Side-chain substitutions in a minibinder against an Acinetobacter ExbD/TolR protein

The starting design was an 80-residue minibinder, modelled with its single strand along the edge of the target's sheet and its first helix against a target helix. The target was an ExbD/TolR family protein from Acinetobacter baumannii, possibly one domain of it.

Target sequence: RAARTLVTMPPRPSTPPPTNEKPPEIIDVRIDAAGKVFWNNQQVSDRKALETLFQGVVAKKDQDQIKLKPDQMAEYKNVAMVMATAQRLGVTKIGIVSSN

Starting binder sequence: SGGERVFWMELRGNDPFVMAYLVQVMQRNNEEVTEEKFSRFVERLEGIDPELLDRLIKAVDEGNNDEVDKALKEIIKLLQ

Co-folded model of the target and the binder:
């Protein structure tokens, strides 16, 4: 299963037009070999910043899609930290990325 | 095959943590992670002794690479 095309439900015929609610996005969370975390290619400074970013994901009615891209040489403790943070804050699904 | 593949999981319990680690190790070993293999591993993780899964995670947290290799090889053997 690759990256998703986002599809919103059509509005009901008898209701006002849909609100300006933003559709779910696909977010790349990359972890490099040194354990640095990147959110859509922008480095995340610390754990608190990462928590704030995940809180934005879970605040949407349809959560953003998290694609986790750990470097194959990243120490697992750094990968586990990111996943545990997401899980604790209520992220319900994760996409694990593999390169062949 | 080429390119990236994305394996979607519910982020619940320990299974996604184990699978993320398995994918890292398979990539280090230049092994292809197919959808069929990934799904088979996930399905079988539910039948694995929880103590073995705890051994792997503990060994990773402690940086005990020899124990990581042992636990992972045992898990992979059981997933086949």
């Amino acid at each position: 299963r690759a990256a998703r095309t986002l599809v919103t439900m059509p509005p009901r015929p008898s209701t006002p037009p849909p609100t300006n609610e933003k559709p779910p996005e696909i977010i790349d969370v990359r972890i490099d070999a040194a354990g640095k975390v990147f959110w859509n290619n922008q480095q995340v400074s610390d754990r608190k910043a990462l928590e704030t970013l995940f809180q934005g994901v879970v605040a949407k009615k349809d959560q953003d899609q998290i694609k986790l891209k750990p470097d194959q040489m990243a120490e697992y403790k750094n990968v586990a930290m990111v996943m545990a943070t997401a899980q604790r804050l209520g992220v319900t699904k994760i996409g694990i990325v593999s390169s062949n | 095959s080429g390119g990236e593949r994305v394996f979607w999981m519910e982020l619940r319990g320990n299974d996604p943590f184990v699978m993320a680690y398995l994918v890292q190790v398979m990539q280090r070993n230049n092994e292809e992670v197919t959808e069929e293999k990934f799904s088979r591993f996930v399905e079988r993780l539910e039948g694995i002794d929880p103590e073995l899964l705890d051994r792997l995670i503990k060994a990773v947290d402690e940086g005990n690479n020899d124990e990581v290799d042992k636990a992972l090889k045992e898990i992979i053997k059981l997933l086949q």

All structures and effects described here came from computation, and none was measured in an experiment.

Binder residues R5, F7 and M9 formed backbone hydrogen bonds with target S98, I96 and I94, while the intervening V6 and W8 lay across the sheet. Just beyond the strand, binder L11 sat between the target's helix and sheet. The binder's first helix placed F17, A20 and Y21 against the target helix, and Q24, Q27 and R28 against the target loop around Q72. Each new design was compared with the parent sequence, meaning the best one found up to that point.

The first design combined L11M and Q24N. L11 had contacted target A86, Q87, V91, K93 and I94, and Q24 had rested on target P70 while hydrogen bonding to the backbone of D71 and A74. Predicted binding was essentially unchanged, and the parent was kept. Methionine preserved the backbone bonds of position 11 and traded target A86 and V91 for M83 and T92, while asparagine bonded to the backbone of target D71 and Q72. Each probably served because it retained the original chemistry, one hydrophobic and the other a neutral amide.

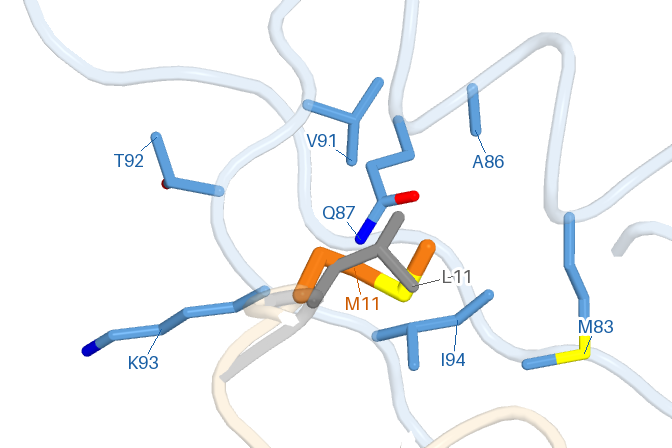
L11M among target M83, A86, Q87, V91 and I94, with the old side chain in gray, the new one in orange and target residues in blue. Only one of the repeated predictions is pictured each time, with dashes for its possible hydrogen bonds; the discussion ignores those that don't recur across predictions.

The next design carried E4P and Y21E. E4 had formed a salt bridge with target K69 and touched V97, and Y21 had leaned on target Y76. The pair was computed to be highly unfavorable and was discarded. No reliable bound structure emerged. Proline cannot make the salt bridge, and glutamate is a poor replacement for an aromatic surface, so either could have been responsible.

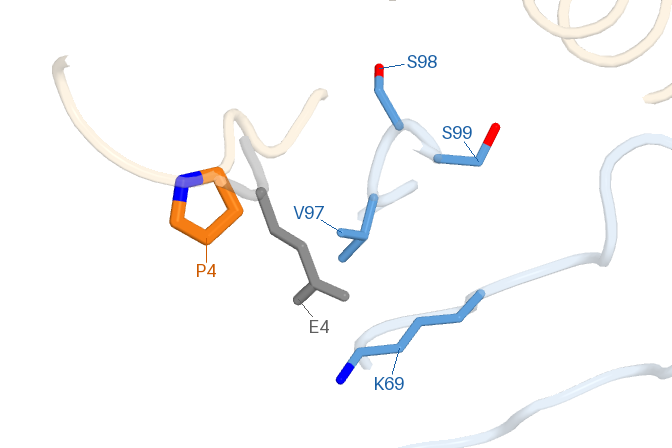
E4P beside target K69, V97, S98 and S99.

Q27E was then paired with D69E. Q27 had lain against target Q72, whereas D69, in the binder's fourth helix, had no lasting contact. Predicted affinity increased, and both substitutions entered the parent sequence. E27 still touched target Q72, but now also lay against S98 and hydrogen bonded to it and to the backbone of S99. A carboxylate accepts hydrogen bonds well, which made Q27E the likelier contributor, although it was not tested alone.

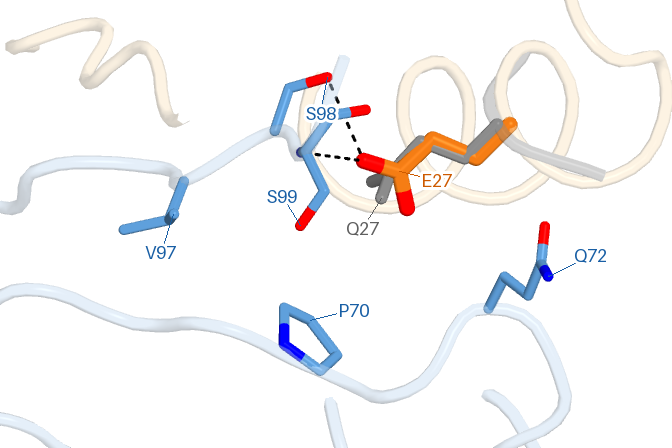
Q27E with target Q72, S98 and S99.

Another design introduced F7I and R28Q. F7 had paired through its backbone with target I96, and R28 had contacted target Q72 and M73, with hydrogen bonds to Q72. Predicted binding was greatly reduced, so the parent stood. I7 kept the strand pairing, and Q28 gained a hydrogen bond to target Y76 but lost M73. Contacts of binder V6, L11 and E27 also thinned, suggesting that removing the ring, the long arginine or both had loosened the wider interface.

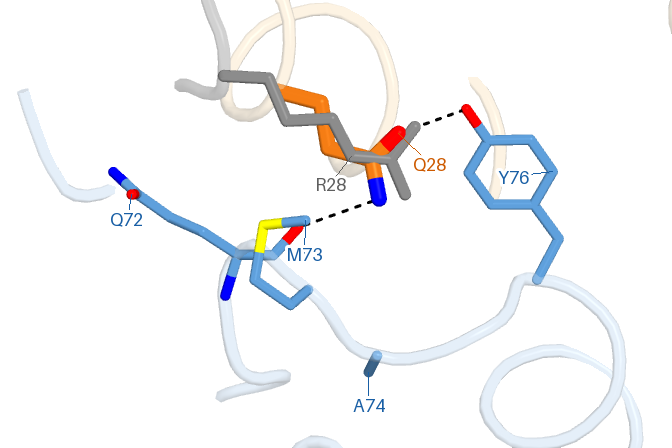
R28Q near target Q72, M73, A74 and Y76.

F7L and L11H altered the same strand position, opposite target I96, together with the leucine lodged by target A86, V91 and I94. This design was predicted to be severely damaging and was dropped. L7 maintained its backbone bond, but H11 only grazed target T92. Since methionine had been accommodated here, the polar imidazole was plausibly a poor match for a largely hydrophobic hollow, though F7L may have shared the blame.

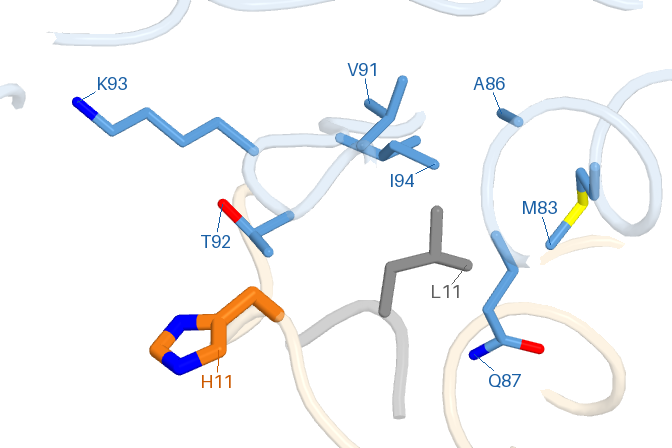
L11H with target A86, Q87, V91, T92 and I94.

P16F and E32L replaced two residues with only glancing contacts, P16 near target M83, I94 and I96, and E32 near target N100. Predicted affinity decreased, and neither was retained. Yet both new side chains settled against those same neighbors, and only the contact of binder V6 with target V97 was lost. The contacts did not readily explain the decline.

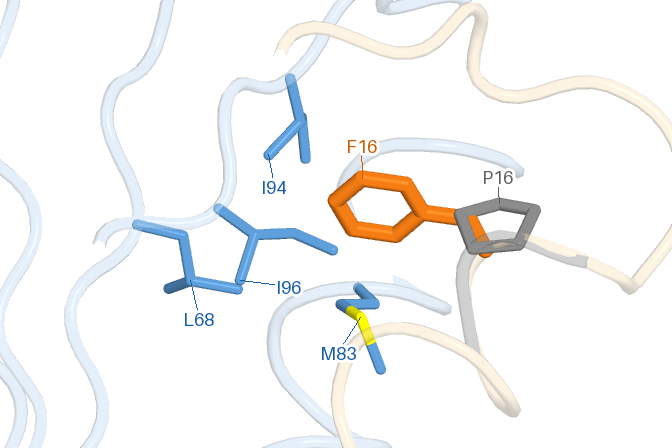
P16F facing target L68, M83, I94 and I96.

V18I and Q24E both lay in the binder's first helix. V18 had skimmed target Y76, and Q24 had bonded to the backbone of target D71 and A74. The design was expected to reduce affinity sharply and was set aside. The complex could not be modelled with confidence. An amide can donate hydrogen bonds to backbone carbonyls and a carboxylate cannot, which may explain why the earlier asparagine design fared better.

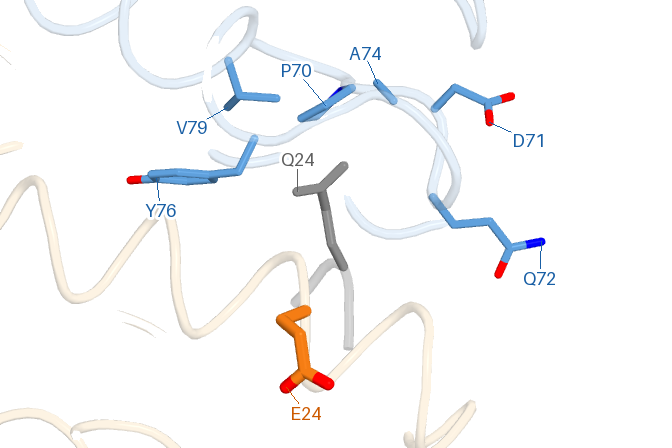
Q24E, overlaid on the parent's pose, with target P70, D71, Q72 and A74.

N65H and L79I were made in the binder's fourth helix, where N65 had touched target K77 and L79 had no persistent partner. The combination was computed to be favorable and became the parent sequence. H65 still touched target K77, and I79 made no steady contact. The ring may have offered the lysine a broader surface, but the contacts revealed no clear cause.

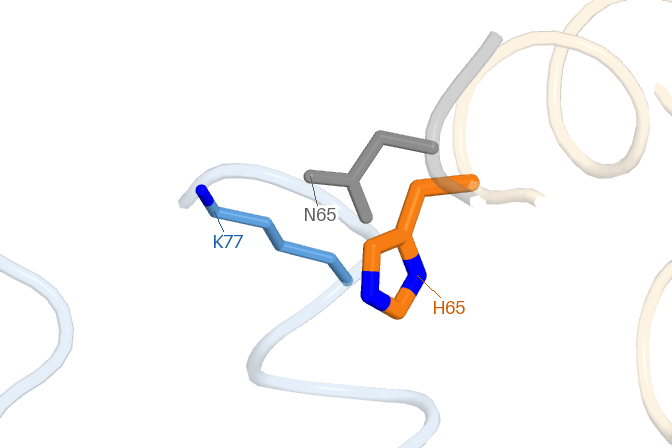
N65H next to target K77.

The following design contained V6T and R12N. V6 had sat on target K67, G95 and V97, and R12 had brushed target Q87. The substitutions were predicted to be tolerated, without benefit, and were not carried forward. Both new residues reproduced the old contacts. Threonine shares valine's branched shape and preference for strands, so shape seemed to matter more at position 6 than strict hydrophobicity.

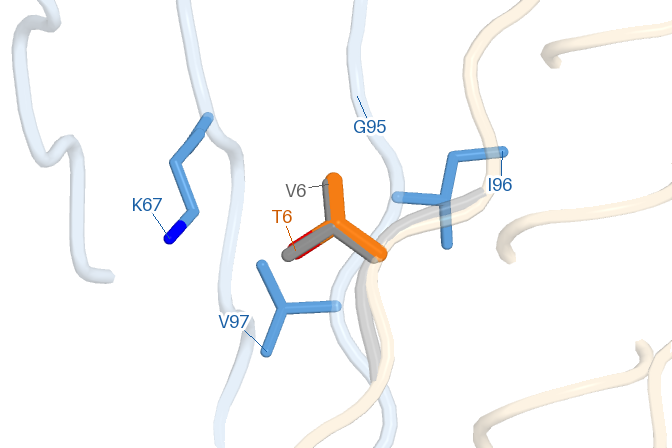
V6T over target K67, G95, I96 and V97.

E10T was combined with Q24W. E10 had been at the fringe of target T92 and K93, while Q24 had fitted against target P70 and bonded to the adjoining loop backbone. Predicted affinity decreased steeply, and the parent was retained. No dependable binding mode was found. Tryptophan was probably too bulky for a site that had accommodated glutamine and asparagine, although E10T was not assessed separately.

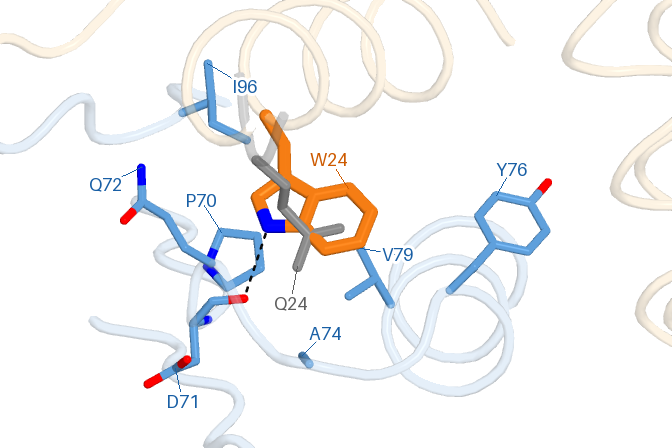
Q24W among target P70, D71, A74, Y76 and V79.

F38I and L72F changed the binder's second and fourth helices. F38 had just reached target I96, and binder L72 had rested on target Y76. The result was computed to be strongly unfavorable and was not kept. I38 had no stable target contact, F72 stayed on Y76, and new contacts appeared elsewhere, including binder M19 with target I96. These changes did not account for the loss, which might instead have reflected disturbed packing within the binder.

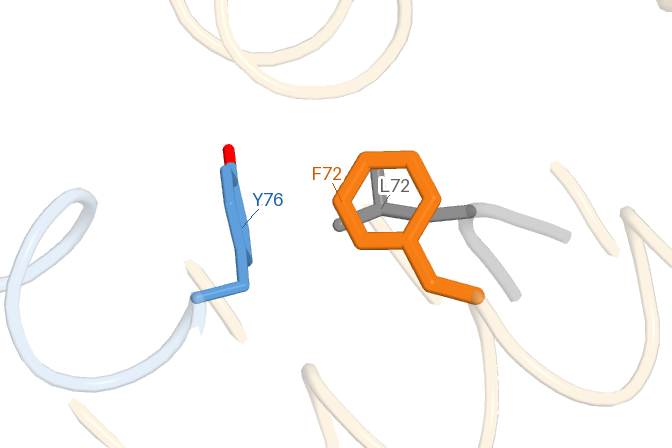
L72F beside target Y76.

F38I was also tried with E10N, replacing residues that had lightly touched target I96 and target T92 and K93, respectively. Predicted binding was reduced, though less than in the preceding design, and the parent remained. N10 kept the same marginal contacts, and I38 again lacked a steady one. Suspicion fell on the shared F38I, without proof.

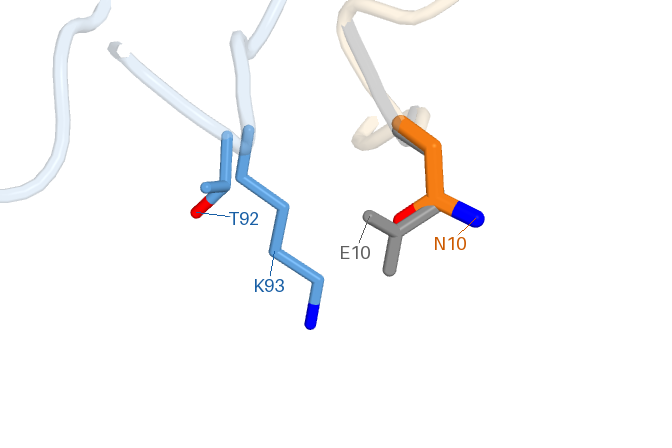
E10N near target T92 and K93.

M26V and F38Y came next. M26 had made faint contact with target N100, as F38 had with target I96. The pair was predicted to be very damaging and was rejected. The binder could not be placed reliably on the target. With so little direct contact at stake, an effect on the binder's own fold seemed plausible, particularly as valine suits helices less well than methionine.

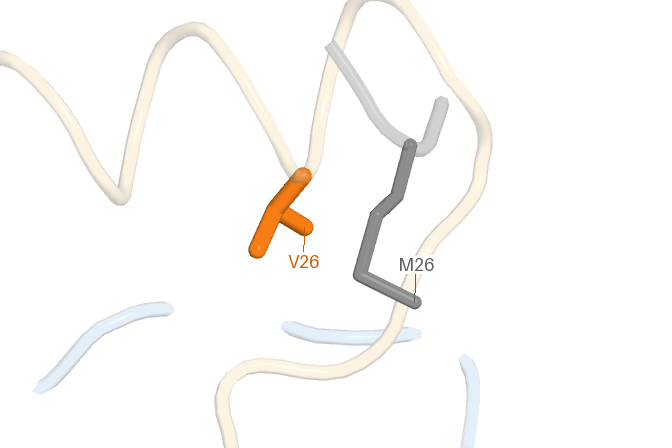
M26V, with no target residue close enough to be drawn.

A further design made G3V and L45A. G3 had hovered near target S98, S99 and N100, and L45, in the binder's second helix, had no regular target contact. Predicted affinity decreased markedly, and both were abandoned. Contacts at the two positions were unchanged and offered no explanation. Lost glycine flexibility or a cavity left by the leucine were possible causes.

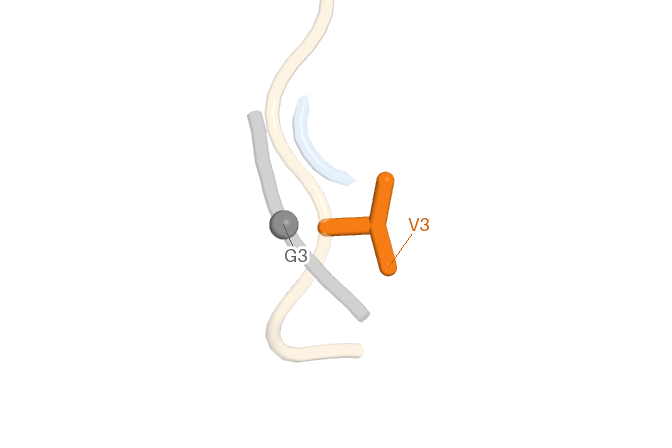
G3V, with no target residue within drawing range.

F7I and F38H replaced the phenylalanine paired with the backbone of target I96 and the one that grazed that residue. The design was expected to reduce affinity substantially and went no further. The backbone bond survived, but H38 made no lasting contact, binder V6 lost target V97, and binder F17 lost target Q87. Every design lacking F7 had fared very badly, hinting that its ring supported the strand, although each had carried a second substitution.

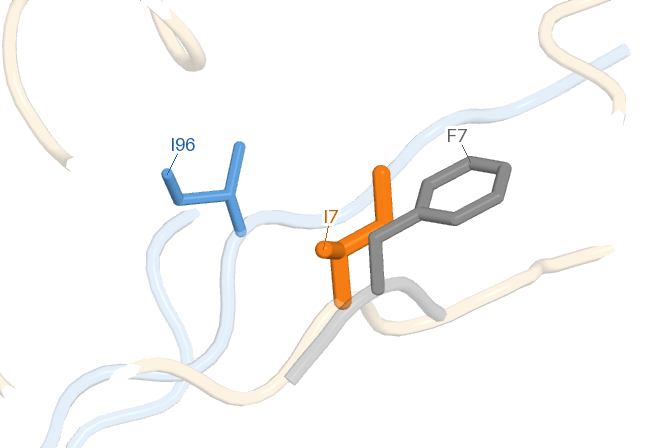
F7I by target I96, with the parent binder overlaid on the new pose.

E27K and R28M altered adjacent helix positions. E27 had hydrogen bonded to target S98 and S99, and R28 had engaged target Q72 and M73. Predicted binding was drastically reduced, leaving the parent in place. No convincing complex was obtained. Lysine cannot accept hydrogen bonds as glutamate does, and methionine lacks arginine's donors, so the polar network probably came apart.

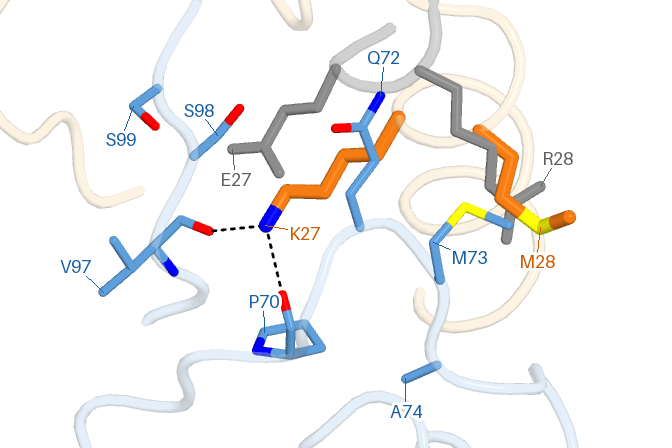
E27K and R28M with target Q72, M73, S98 and S99.

N14P and I57Q lay at the start of the binder's first helix and in its third helix, and neither original residue had consistently touched the target. The design was predicted to be advantageous and became the parent sequence. Q57 hydrogen bonded to target Q87, which an isoleucine side chain could not do. Binder F38 and V60 now rested on target I96 and A84, respectively, and binder R28 bonded to the backbone of target A74. P14 made no steady contact but may have stiffened the start of its helix, so the credit could not be divided.

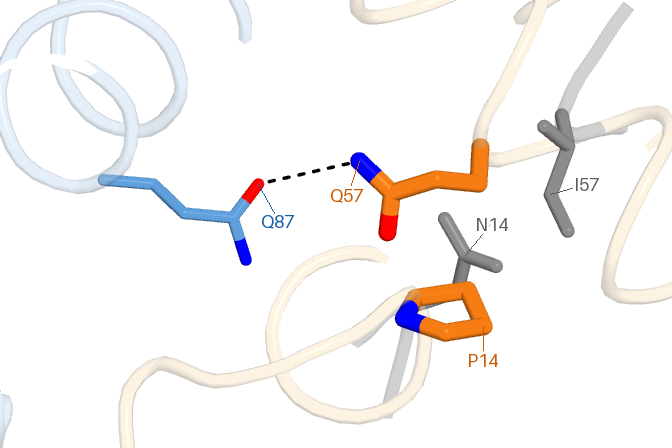
I57Q and N14P, shown with target Q87.

E10P was then joined with F38Y. E10 had skirted target T92 and K93, and F38 had lain against target I96. Predicted binding was about unchanged, and neither substitution was adopted. P10 and Y38 made only slight contact with target T92 and I96, respectively. Tolerance of tyrosine here pointed toward M26V as the earlier liability, although the parent had changed in between.

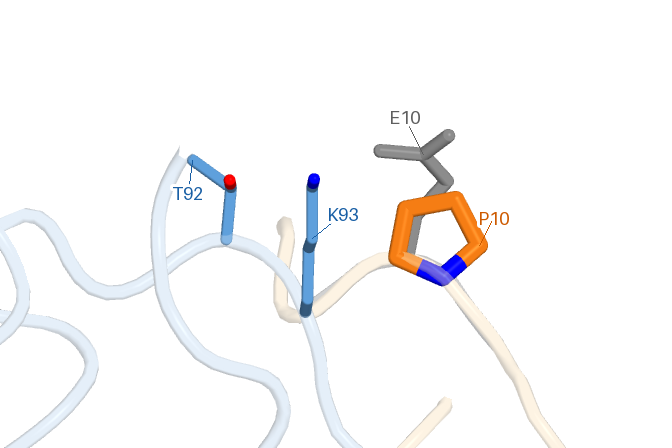
E10P alongside target T92 and K93.

In another design, E4L accompanied F17E. E4 had supplied the salt bridge to target K69, and F17 had covered target A80, M83, A84 and Q87. The pair was computed to be highly unfavorable and was discarded. No trustworthy arrangement of the two chains resulted. A charge on that mostly nonpolar helix face was probably costly, and removing the salt bridge may have added to the penalty.

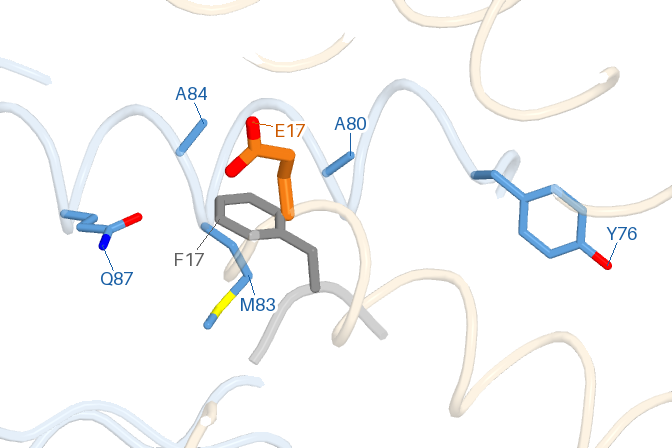
F17E against target Y76, A80, M83, A84 and Q87.

The best design overall carried N14P, Q27E, I57Q, N65H, D69E and L79I, and its predicted binding was greatly improved over the start, with a confidently modelled interface.

Final binder sequence: SGGERVFWMELRGPDPFVMAYLVQVMERNNEEVTEEKFSRFVERLEGIDPELLDRLQKAVDEGNHDEVEKALKEIIKLIQ

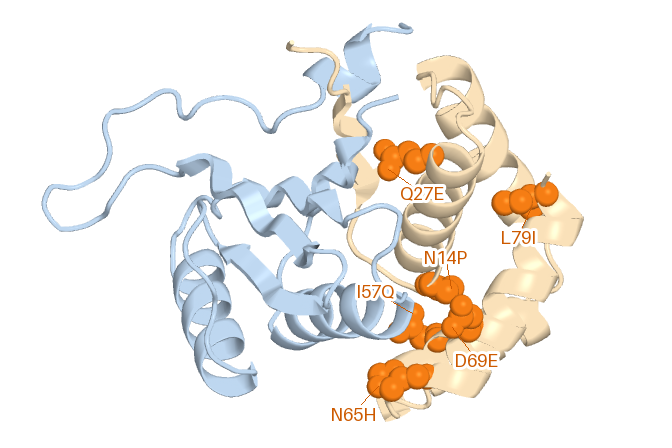
The final complex, with the target in pale blue, the binder in pale orange and side chains that differ from the start as orange spheres.

Taken together, the predictions favored a binder strand paired with target I94 to S98, with phenylalanine kept at position 7 and a small branched residue at 6. Binder W8 covered the sheet but was never varied. Against the target helix they favored leucine or methionine at binder position 11 and retention of the aromatics at 17 and 21. Around these, the preferred designs had a neutral amide at 24 and arginine at 28 for the target's loop backbone, glutamate at 4 for target K69, glutamate at 27 for target S98 and S99, and glutamine at 57 for target Q87.

The predictions disfavored designs with histidine at binder position 11, acids at 17, 21 or 24, tryptophan at 24, or lysine at 27. Changes at supporting positions such as 16, 26, 38 and 45 also accompanied losses, so little contact with the target did not make a residue safe to replace. Because the substitutions were made in pairs, each of these preferences remained an inference.